Fitting an antibody to a charged helical surface

A helical surface rich in charged and polar side chains poses a chemical problem: a binder must displace water from these groups and compensate with hydrogen bonds, salt bridges and close packing. Here the surface belonged to a 4-oxalocrotonate tautomerase domain-containing protein from Acinetobacter, and the binder was an antibody Fv. All structures and effects described were computed, with models judged at the interface, and none was measured.

Target sequence, possibly a single domain: MLKVSICECRTRKEELEKALTNQIAELVNKFEIETGVNVRDIYLNFTDVSEIDRPDKYVFTSVTVRTLESD

Starting antibody: VH: EVQLQESGAELVRPGTSVKMSCKAAGYFFTYYTMGWVKQRPGHGLEWIGDIDPASGKINYNEKFKGKATLTADTSSSTAYMQLSSLTSEDSALYYCARGLFYTPGSFAYWGQGTLVTVSA VL: DIVMTQSPASLSASVGETVTITCRASENVKSELTWYQQKQGKSPQLLVYNAYYLQEGVPSRFSGSGSGTQFSLKINSLQPEDFGSYYCQHDKSLPYTFGTGTKLEIK

Predicted complex (target, then binder):
């Protein structure tokens, strides 16, 4: 159920993007400093749990990290 | 863990200059903006400016232009602030503070502060 | 410069109470608002950024809300370690400016 306007939704989406970027950067920085291993990619996985006759729904399930070995 | 270690307290005379340091550890120094903040009673917290160590870009609060000079040395992971033409109004606690990656104006990590006392 | 005004300037409360601190910006800062906590003799610590998001390690009893010119920091079920000073700050435009501060004292 949409609790905010479409314009507010776009603004809130931008805020979410900033927060995720900030948090991922802190975790990646810590990992790379501690291990010496460079992170190449991070993949965020969502699973379709939609039901017939209901609005589409996806849920966050996992993260996959790809690294460059022996940096 | 992220650490910002500032240089020690300074007792200086009016009209002189002081240069303080902020040594960064626990993160890639060039990936984040370093800010500087002044704190004294009656004036709260004041943003002085910031520096991007990668590009060397500096933003100053107009109030502090001509007073503060920000520099950074990427080889030593150290940011510096020089205050010139010191007066009693410059007596304060000065912090270095590191911004967040995408929101550099939100200061996630702070040094312990450098106390500057300007005394005649 | 955007002026950030906090209220109340000081507040006394008991452990276990819920308190709300407010911050008003003189211009629309959207959601570009940060909350800091500063304990006596210590450096400020980031609590909330972008008005809503808790910094890593901040307890969930803290929550931020608001947008535009009116913002609040809510602290549910106060703990002894929550007493100290609280500051808001905008990063909408240069110069960044801090609020006037709110001192939270034990009753």
């Amino acid at each position: 159920m949409l609790k905010v306007s479409i314009c507010e939704c776009r603004t809130r989406k931008e805020e979410l993007e900033k927060a995720l970027t900030n948090q991922i950067a802190e975790l990646v920085n810590k990992f790379e400093i501690e291990t010496g291993v460079n992170v190449r990619d991070i993949y965020l996985n969502f699973t379709d749990v939609s039901e017939i006759d209901r609005p589409d729904k996806y849920v966050f399930t996992s993260v996959t990290v790809r690294t460059l070995e022996s940096d | 863990e992220v650490q910002l270690q500032e240089s020690g307290a300074e007792l200086v005379r009016p009209g002189t200059s002081v240069k303080m340091s902020c040594k960064a550890a626990g993160y890639f120094f060039t990936y984040y903006t370093m800010g500087w903040v002044k704190q004294r009673p009656g004036h709260g917290l004041e943003w002085i400016g910031d520096i991007d160590p990668a590009s060397g870009k500096i933003n100053y609060n107009e109030k502090f232009k001509g007073k503060a000079t920000l520099t950074a040395d990427t080889s030593s992971s150290t940011a510096y602030m020089q205050l010139s033409s010191l007066t009693s109004e410059d007596s304060a606690l000065y912090y270095c503070a590191r911004g967040l990656f995408y929101t550099p104006g939100s200061f996630a990590y702070w040094g312990q502060g450098t106390l500057v006392t300007v005394s005649a | 410069d955007i002026v950030m005004t906090q209220s109340p300037a000081s507040l006394s409360a008991s452990v276990g109470e819920t308190v709300t601190i407010t911050c008003r910006a003189s211009e629309n800062v959207k959601s570009e608002l940060t909350w800091y906590q500063q304990k006596q003799g210590k450096s400020p610590q980031l609590l909330v950024y972008n008005a809503y998001y808790l910094q890593e390690g901040v307890p969930s009893r803290f929550s931020g809300s608001g947008s535009g010119t009116q913002f609040s920091l809510k602290i549910n079920s106060l703990q002894p370690e929550d007493f100290g000073s609280y500051y808001c700050q905008h990063d909408k435009s240069l110069p960044y400016t801090f609020g006037t501060g709110t001192k939270l004292e034990i009753k």

Residues were numbered sequentially along each chain. Each variant was made from, and compared with, the best design so far, called the template.

The first variant carried heavy-chain T103R in CDR-H3, where threonine packed against the target's Lys18 and hydrogen-bonded to its Asn22. The substitution was predicted to destabilize the complex. No reliable binding pose emerged, perhaps because it placed a long, positive side chain beside a lysine.

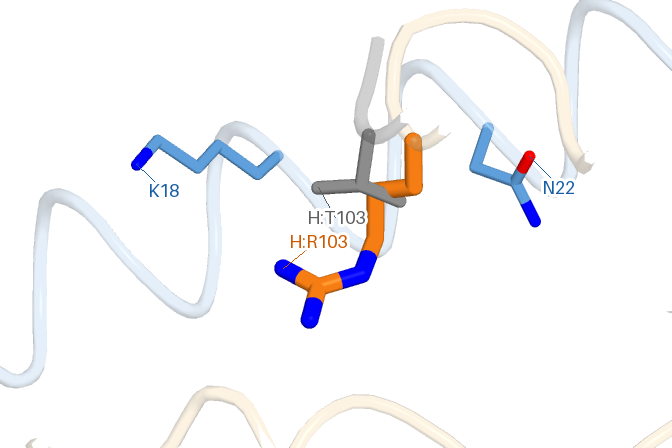
Heavy-chain T103R is shown with target Lys18 and Asn22, with the old side chain gray, the new one orange and target residues blue. These views use one predicted model apiece and draw its polar contacts as dashes; the text goes by what most predictions agree on, which may be fewer bonds.

Heavy-chain F101Y added a hydroxyl to a CDR-H3 ring that lay against target Thr21 and Ala25. Predicted stability was essentially unchanged, and the template was kept. Tyrosine preserved both contacts and showed a backbone hydrogen bond to target Asn22, but its hydroxyl apparently contributed little.

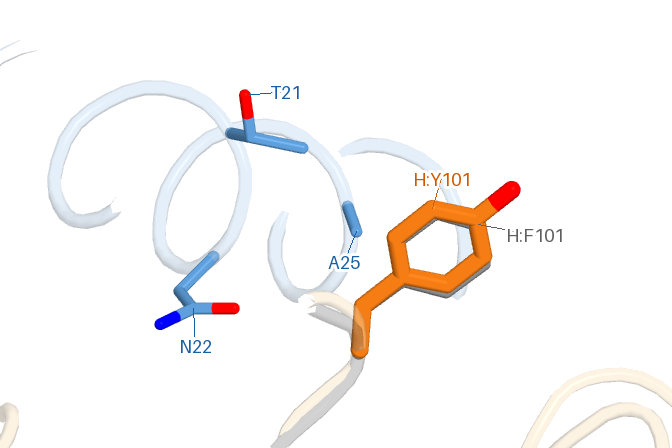
Heavy-chain F101Y is shown with target Thr21, Asn22 and Ala25.

Heavy-chain L100Y was then paired with light-chain Y49S. The CDR-H3 leucine rested on target Asn22, while the framework tyrosine packed against target Ala19 and Asn22 and hydrogen-bonded to Gln23 and the Ala19 backbone. The pair was predicted to destabilize the complex. The antibody could not be placed with confidence, and either the added bulk or the lost ring might have been responsible.

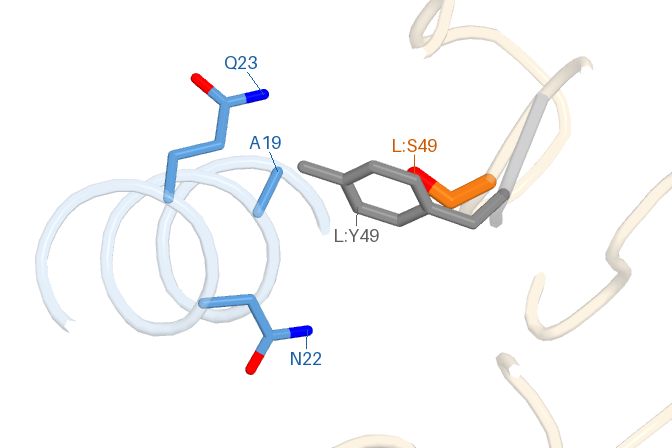
Light-chain Y49S is shown with target Ala19, Asn22 and Gln23.

Another variant combined heavy-chain R98Y/Y102A with light-chain Y49D at the same framework site. In CDR-H3, Arg98 formed a salt bridge with target Glu26, and Tyr102 packed against target Lys18 and Thr21 while its backbone bonded to Asn22. Destabilization was predicted. The pose was uncertain, and with a charge pair and two rings removed together, no single cause could be assigned.

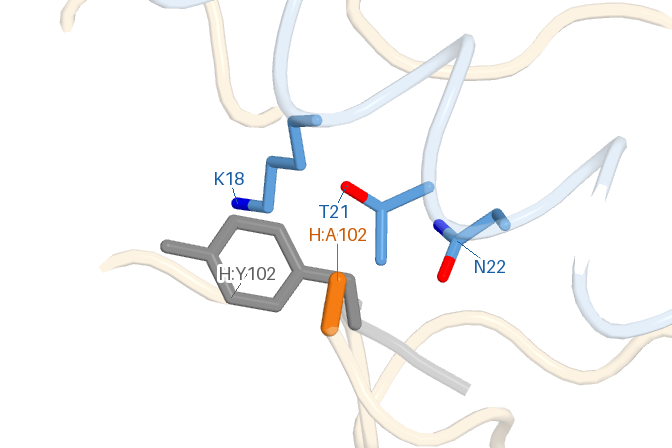
Heavy-chain Y102A is shown with target Lys18, Thr21 and Asn22.

Heavy-chain F28W was tested with light-chain N50L/Y52R. In CDR-H1, Phe28 packed against target Glu32 and Ile33 and made a backbone hydrogen bond to Asn29. In CDR-L2, Asn50 only grazed target Lys18 and Asn22, and Tyr52 lay against Arg12 and Glu15. This combination was predicted to stabilize the complex greatly and became the template.

Heavy-chain Trp28 kept the old contacts, added packing on target Asn29 and hydrogen-bonded to Glu32. Light-chain Leu50 packed against target Lys18 and Ala19, and light-chain Arg52 formed a salt bridge with Glu15, although it lay against the like-charged Arg12. Heavy-chain Tyr32 gained a hydrogen bond to the target's Ala25 backbone, while light-chain Tyr49 lost its bond to the Ala19 backbone. Broader packing and new polar pairings probably helped, but their shares could not be separated.

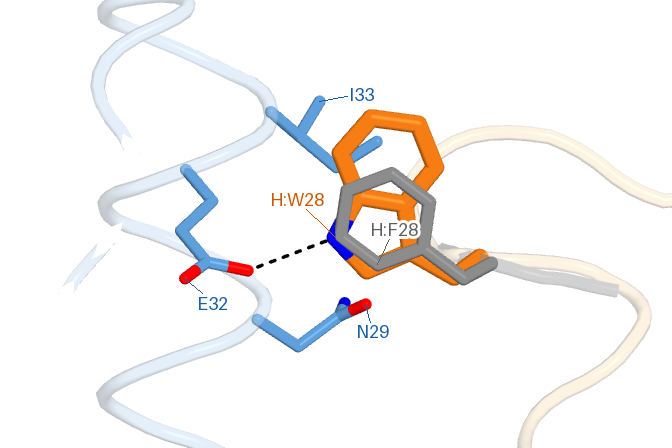
Heavy-chain F28W is shown with target Asn29, Glu32 and Ile33.

Heavy-chain L100R replaced the leucine on target Asn22 with a charged residue. The models predicted that this would destabilize the complex. Arginine still packed there, but light-chain Tyr49 lost its contacts with target Asn22 and Gln23, suggesting that the longer side chain disturbed its surroundings.

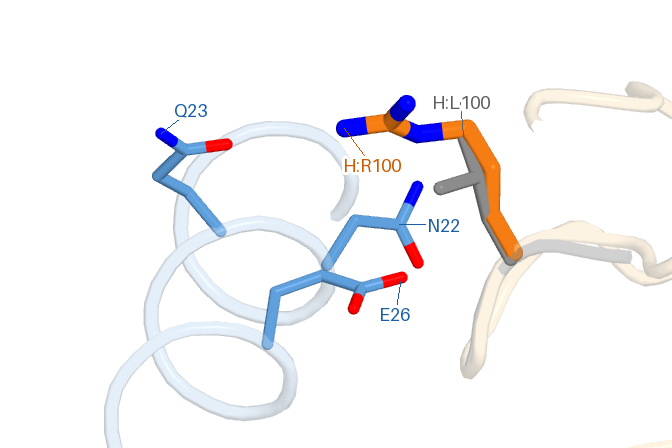
Heavy-chain L100R is shown with target Asn22, Gln23 and Glu26.

Heavy-chain Y102W enlarged the ring lying against target Lys18 and Thr21. It made no appreciable difference to predicted stability and was not retained. The packing and the backbone bond to target Asn22 persisted, so the extra aromatic surface seemed to offer nothing.

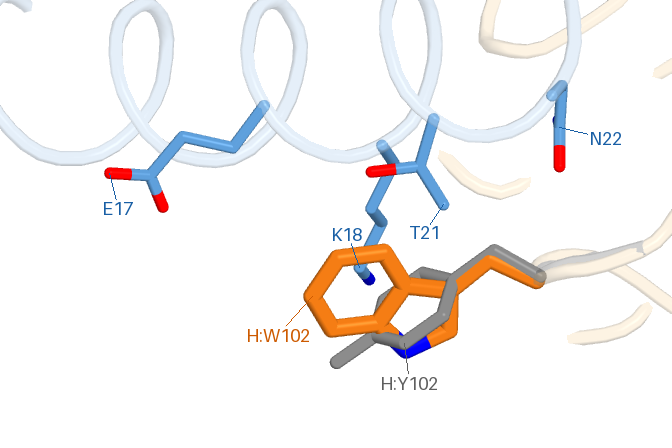
Heavy-chain Y102W is shown with target Glu17, Lys18, Thr21 and Asn22.

Heavy-chain Y102R exchanged the same tyrosine for a positive side chain. This was predicted to destabilize the complex severely. No dependable pose remained; repulsion from target Lys18 and the cost of burying a charge were plausible causes.

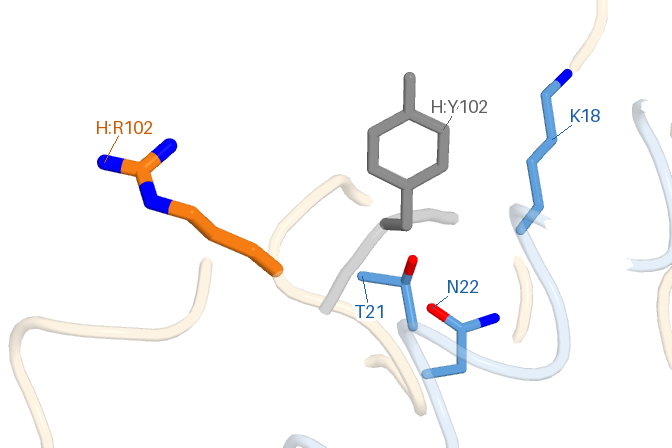
Heavy-chain Y102R is overlaid on the template's pose beside target Lys18, Thr21 and Asn22.

Heavy-chain L100H and light-chain Y49L altered two residues that packed on target Asn22, the tyrosine also contacting Ala19 and Gln23. Together they were predicted to destabilize the complex. Both new residues reached Asn22, but the Ala19 packing and Gln23 hydrogen bond disappeared, and heavy-chain Phe101 left target Thr21. The fit appeared looser, though neither substitution was isolated.

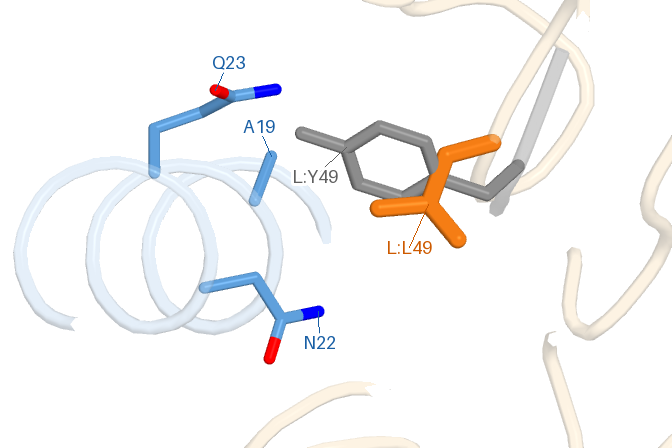
Light-chain Y49L is shown with target Ala19, Asn22 and Gln23.

Heavy-chain L100T, again beside target Asn22, was joined by light-chain R52W/Y53W. In CDR-L2, Arg52 paired with target Glu15, and Tyr53 packed against Glu15 and Ala19. A large destabilization was predicted. The model gave no trustworthy pose, which might have reflected the lost salt bridge, crowding by adjacent tryptophans or the shorter threonine.

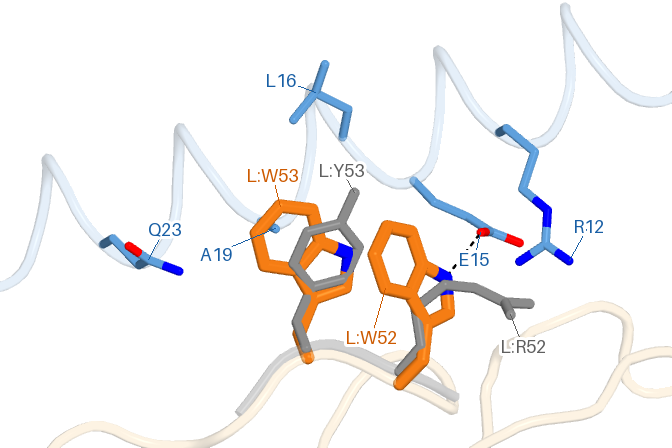
Light-chain R52W/Y53W is shown with target Arg12, Glu15, Leu16, Ala19 and Gln23.

Heavy-chain W28H/Y102E changed the tryptophan covering target Asn29, Glu32 and Ile33 and the tyrosine on Lys18 and Thr21. The variant was predicted to destabilize the complex strongly. Its pose was unresolved. Both positions lost nonpolar surface, and any attraction between the new glutamate and target Lys18 was evidently insufficient.

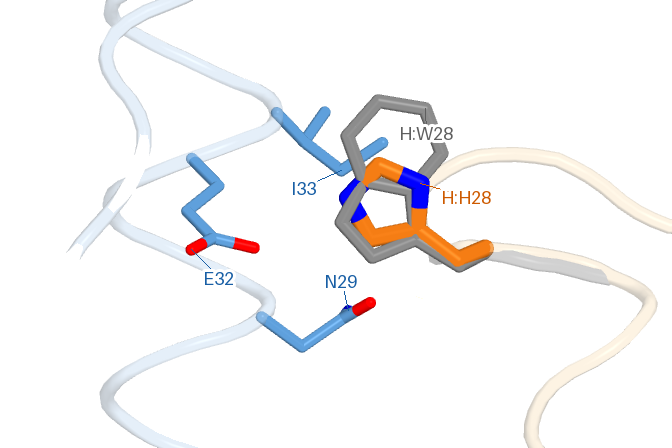
Heavy-chain W28H is overlaid on the template's pose beside target Asn29, Glu32 and Ile33.

Heavy-chain G26F/Y31D lay in CDR-H1, where Gly26 now only brushed target Asn29 and Ile33, and Tyr31 had no consistent target contact. The pair was predicted to stabilize the complex and was adopted as the template. Heavy-chain Asp31 hydrogen-bonded to target Asn29, whereas the phenylalanine merely skimmed Ile33. A carboxylate suits an amide donor, making that bond a likely contributor, but neither substitution was tested alone.

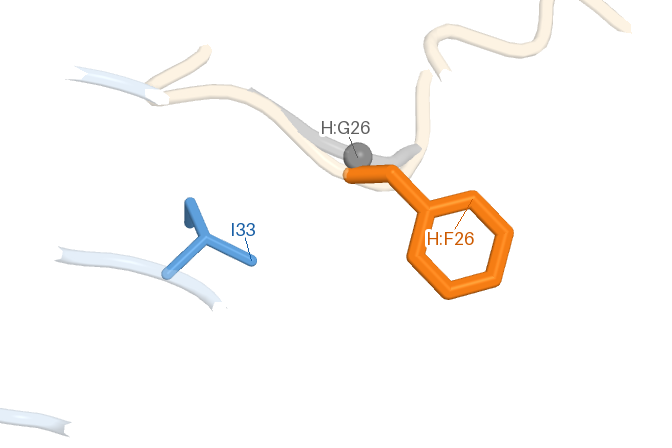
Heavy-chain G26F is shown with target Ile33.

Heavy-chain Y32S was combined with light-chain R52H. The CDR-H1 tyrosine lightly touched target Ala25, Glu26 and Asn29, and the arginine packed on Arg12 and paired with Glu15. The prediction was a sharp destabilization of the complex. No convincing pose was found. Histidine, shorter and mostly neutral, would be a poor salt-bridge partner, although the lost tyrosine might also have supported its loop.

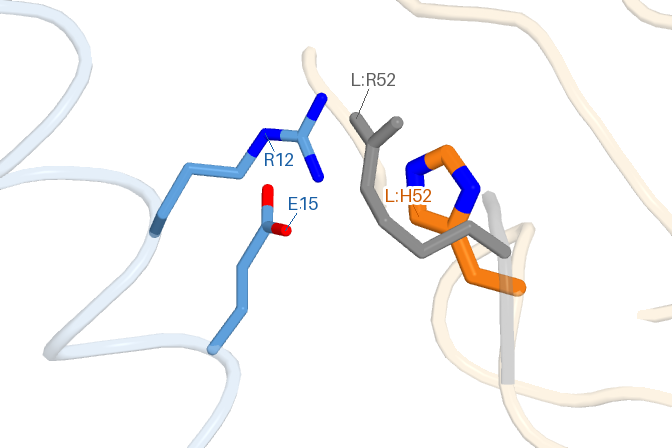
Light-chain R52H is shown with target Arg12 and Glu15.

Heavy-chain F26I/Y102R was tried with light-chain S31V. Phe26 sat at the edge of target Ile33, Tyr102 covered Lys18 and Thr21, and the CDR-L1 serine packed against and hydrogen-bonded to Glu15. These changes were predicted to destabilize the complex greatly. The pose was again unreliable. Heavy-chain Y102R alone had had a similar effect, so little could be inferred about the other two.

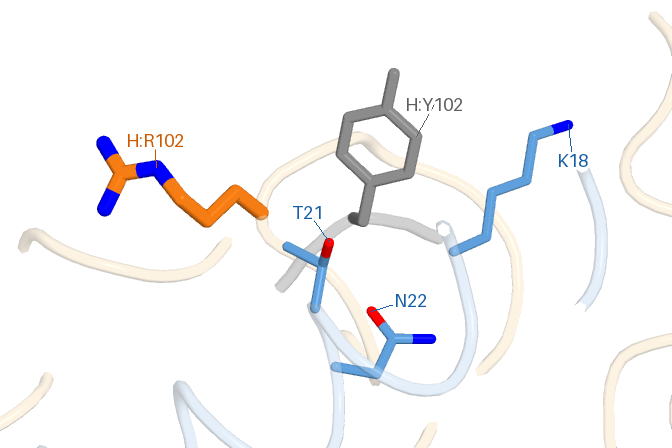
Heavy-chain Y102R is overlaid on the template's pose beside target Lys18, Thr21 and Asn22.

Heavy-chain Y102V put a small, branched side chain in place of the ring on target Lys18 and Thr21. It was predicted to stabilize the complex and became the template. Valine kept both contacts and the backbone bond to target Asn22, while heavy-chain Thr103 lost a backbone bond to that residue. The contacts did not explain the gain; a compact nonpolar group may simply have fitted the loop better.

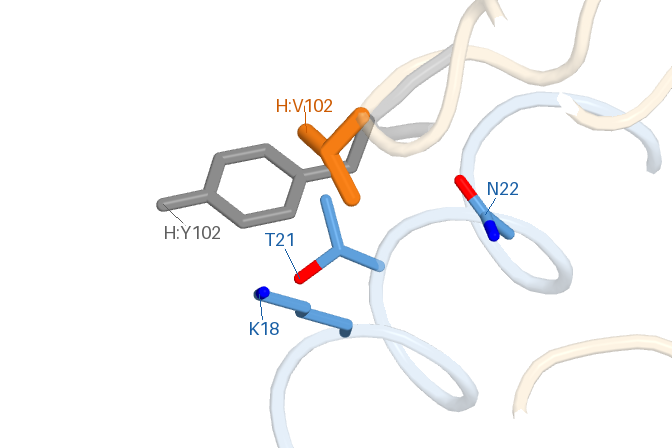
Heavy-chain Y102V is shown with target Lys18, Thr21 and Asn22.

Light-chain Y49N replaced the framework tyrosine, which now packed on target Ala19 and hydrogen-bonded to Gln23. Predicted stability remained about level, so the template stood. Asparagine gave up those contacts and bonded to target Asn22, perhaps offsetting the loss, while heavy-chain Phe101 lost contact with target Thr21.

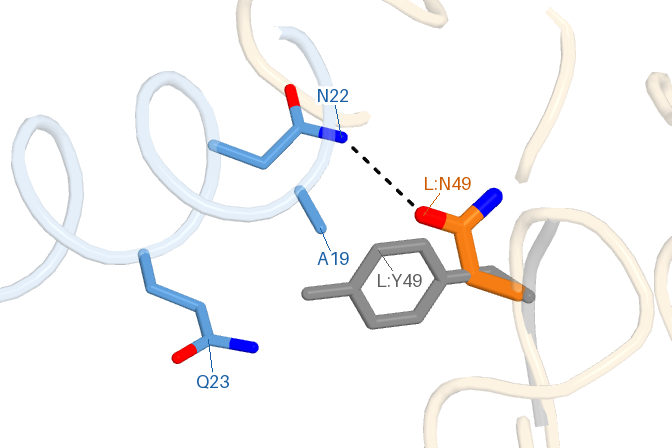
Light-chain Y49N is shown with target Ala19, Asn22 and Gln23.

The best design carried heavy-chain G26F/F28W/Y31D/Y102V and light-chain N50L/Y52R. It had a confidently modelled interface and was predicted to form a far more stable complex than the starting antibody.

Final antibody: VH: EVQLQESGAELVRPGTSVKMSCKAAFYWFTDYTMGWVKQRPGHGLEWIGDIDPASGKINYNEKFKGKATLTADTSSSTAYMQLSSLTSEDSALYYCARGLFVTPGSFAYWGQGTLVTVSA VL: DIVMTQSPASLSASVGETVTITCRASENVKSELTWYQQKQGKSPQLLVYLARYLQEGVPSRFSGSGSGTQFSLKINSLQPEDFGSYYCQHDKSLPYTFGTGTKLEIK

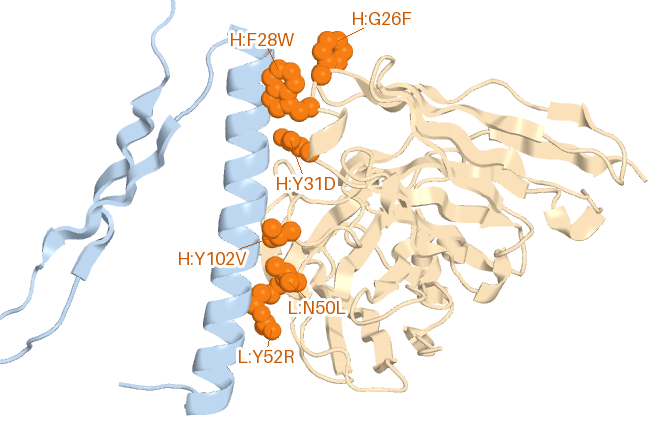
The whole final complex is shown with the target pale blue, the antibody pale orange and side chains that differ from the start as orange spheres.

For this target, the predictions favored compact, uncharged residues at the center of the site. Heavy-chain Leu100, Phe101, Val102 and Thr103 covered target Lys18, Thr21, Asn22 and Ala25, with Asn22 taking several hydrogen bonds. Heavy-chain position 101 accepted phenylalanine or tyrosine, and position 102 tolerated large rings but did best with valine. Light-chain Leu50 and Tyr53 added packing around target Ala19, and light-chain position 49 accepted tyrosine or asparagine, both able to hydrogen-bond.

Around this center, the favored design matched charges: heavy-chain Arg98 with target Glu26, light-chain Glu32 with target Lys18, and light-chain Arg52, aided by the Ser31 hydroxyl, with target Glu15. It met target Asn29, Glu32 and Ile33 with a broad ring and a short hydrogen-bond acceptor, heavy-chain Trp28 and Asp31. These peripheral preferences rested on modelled contacts and grouped substitutions. The clearest predicted liability was arginine at heavy-chain position 100, 102 or 103, and the predictions also argued, less directly, against giving up the salt bridges to target Glu15 and Glu26.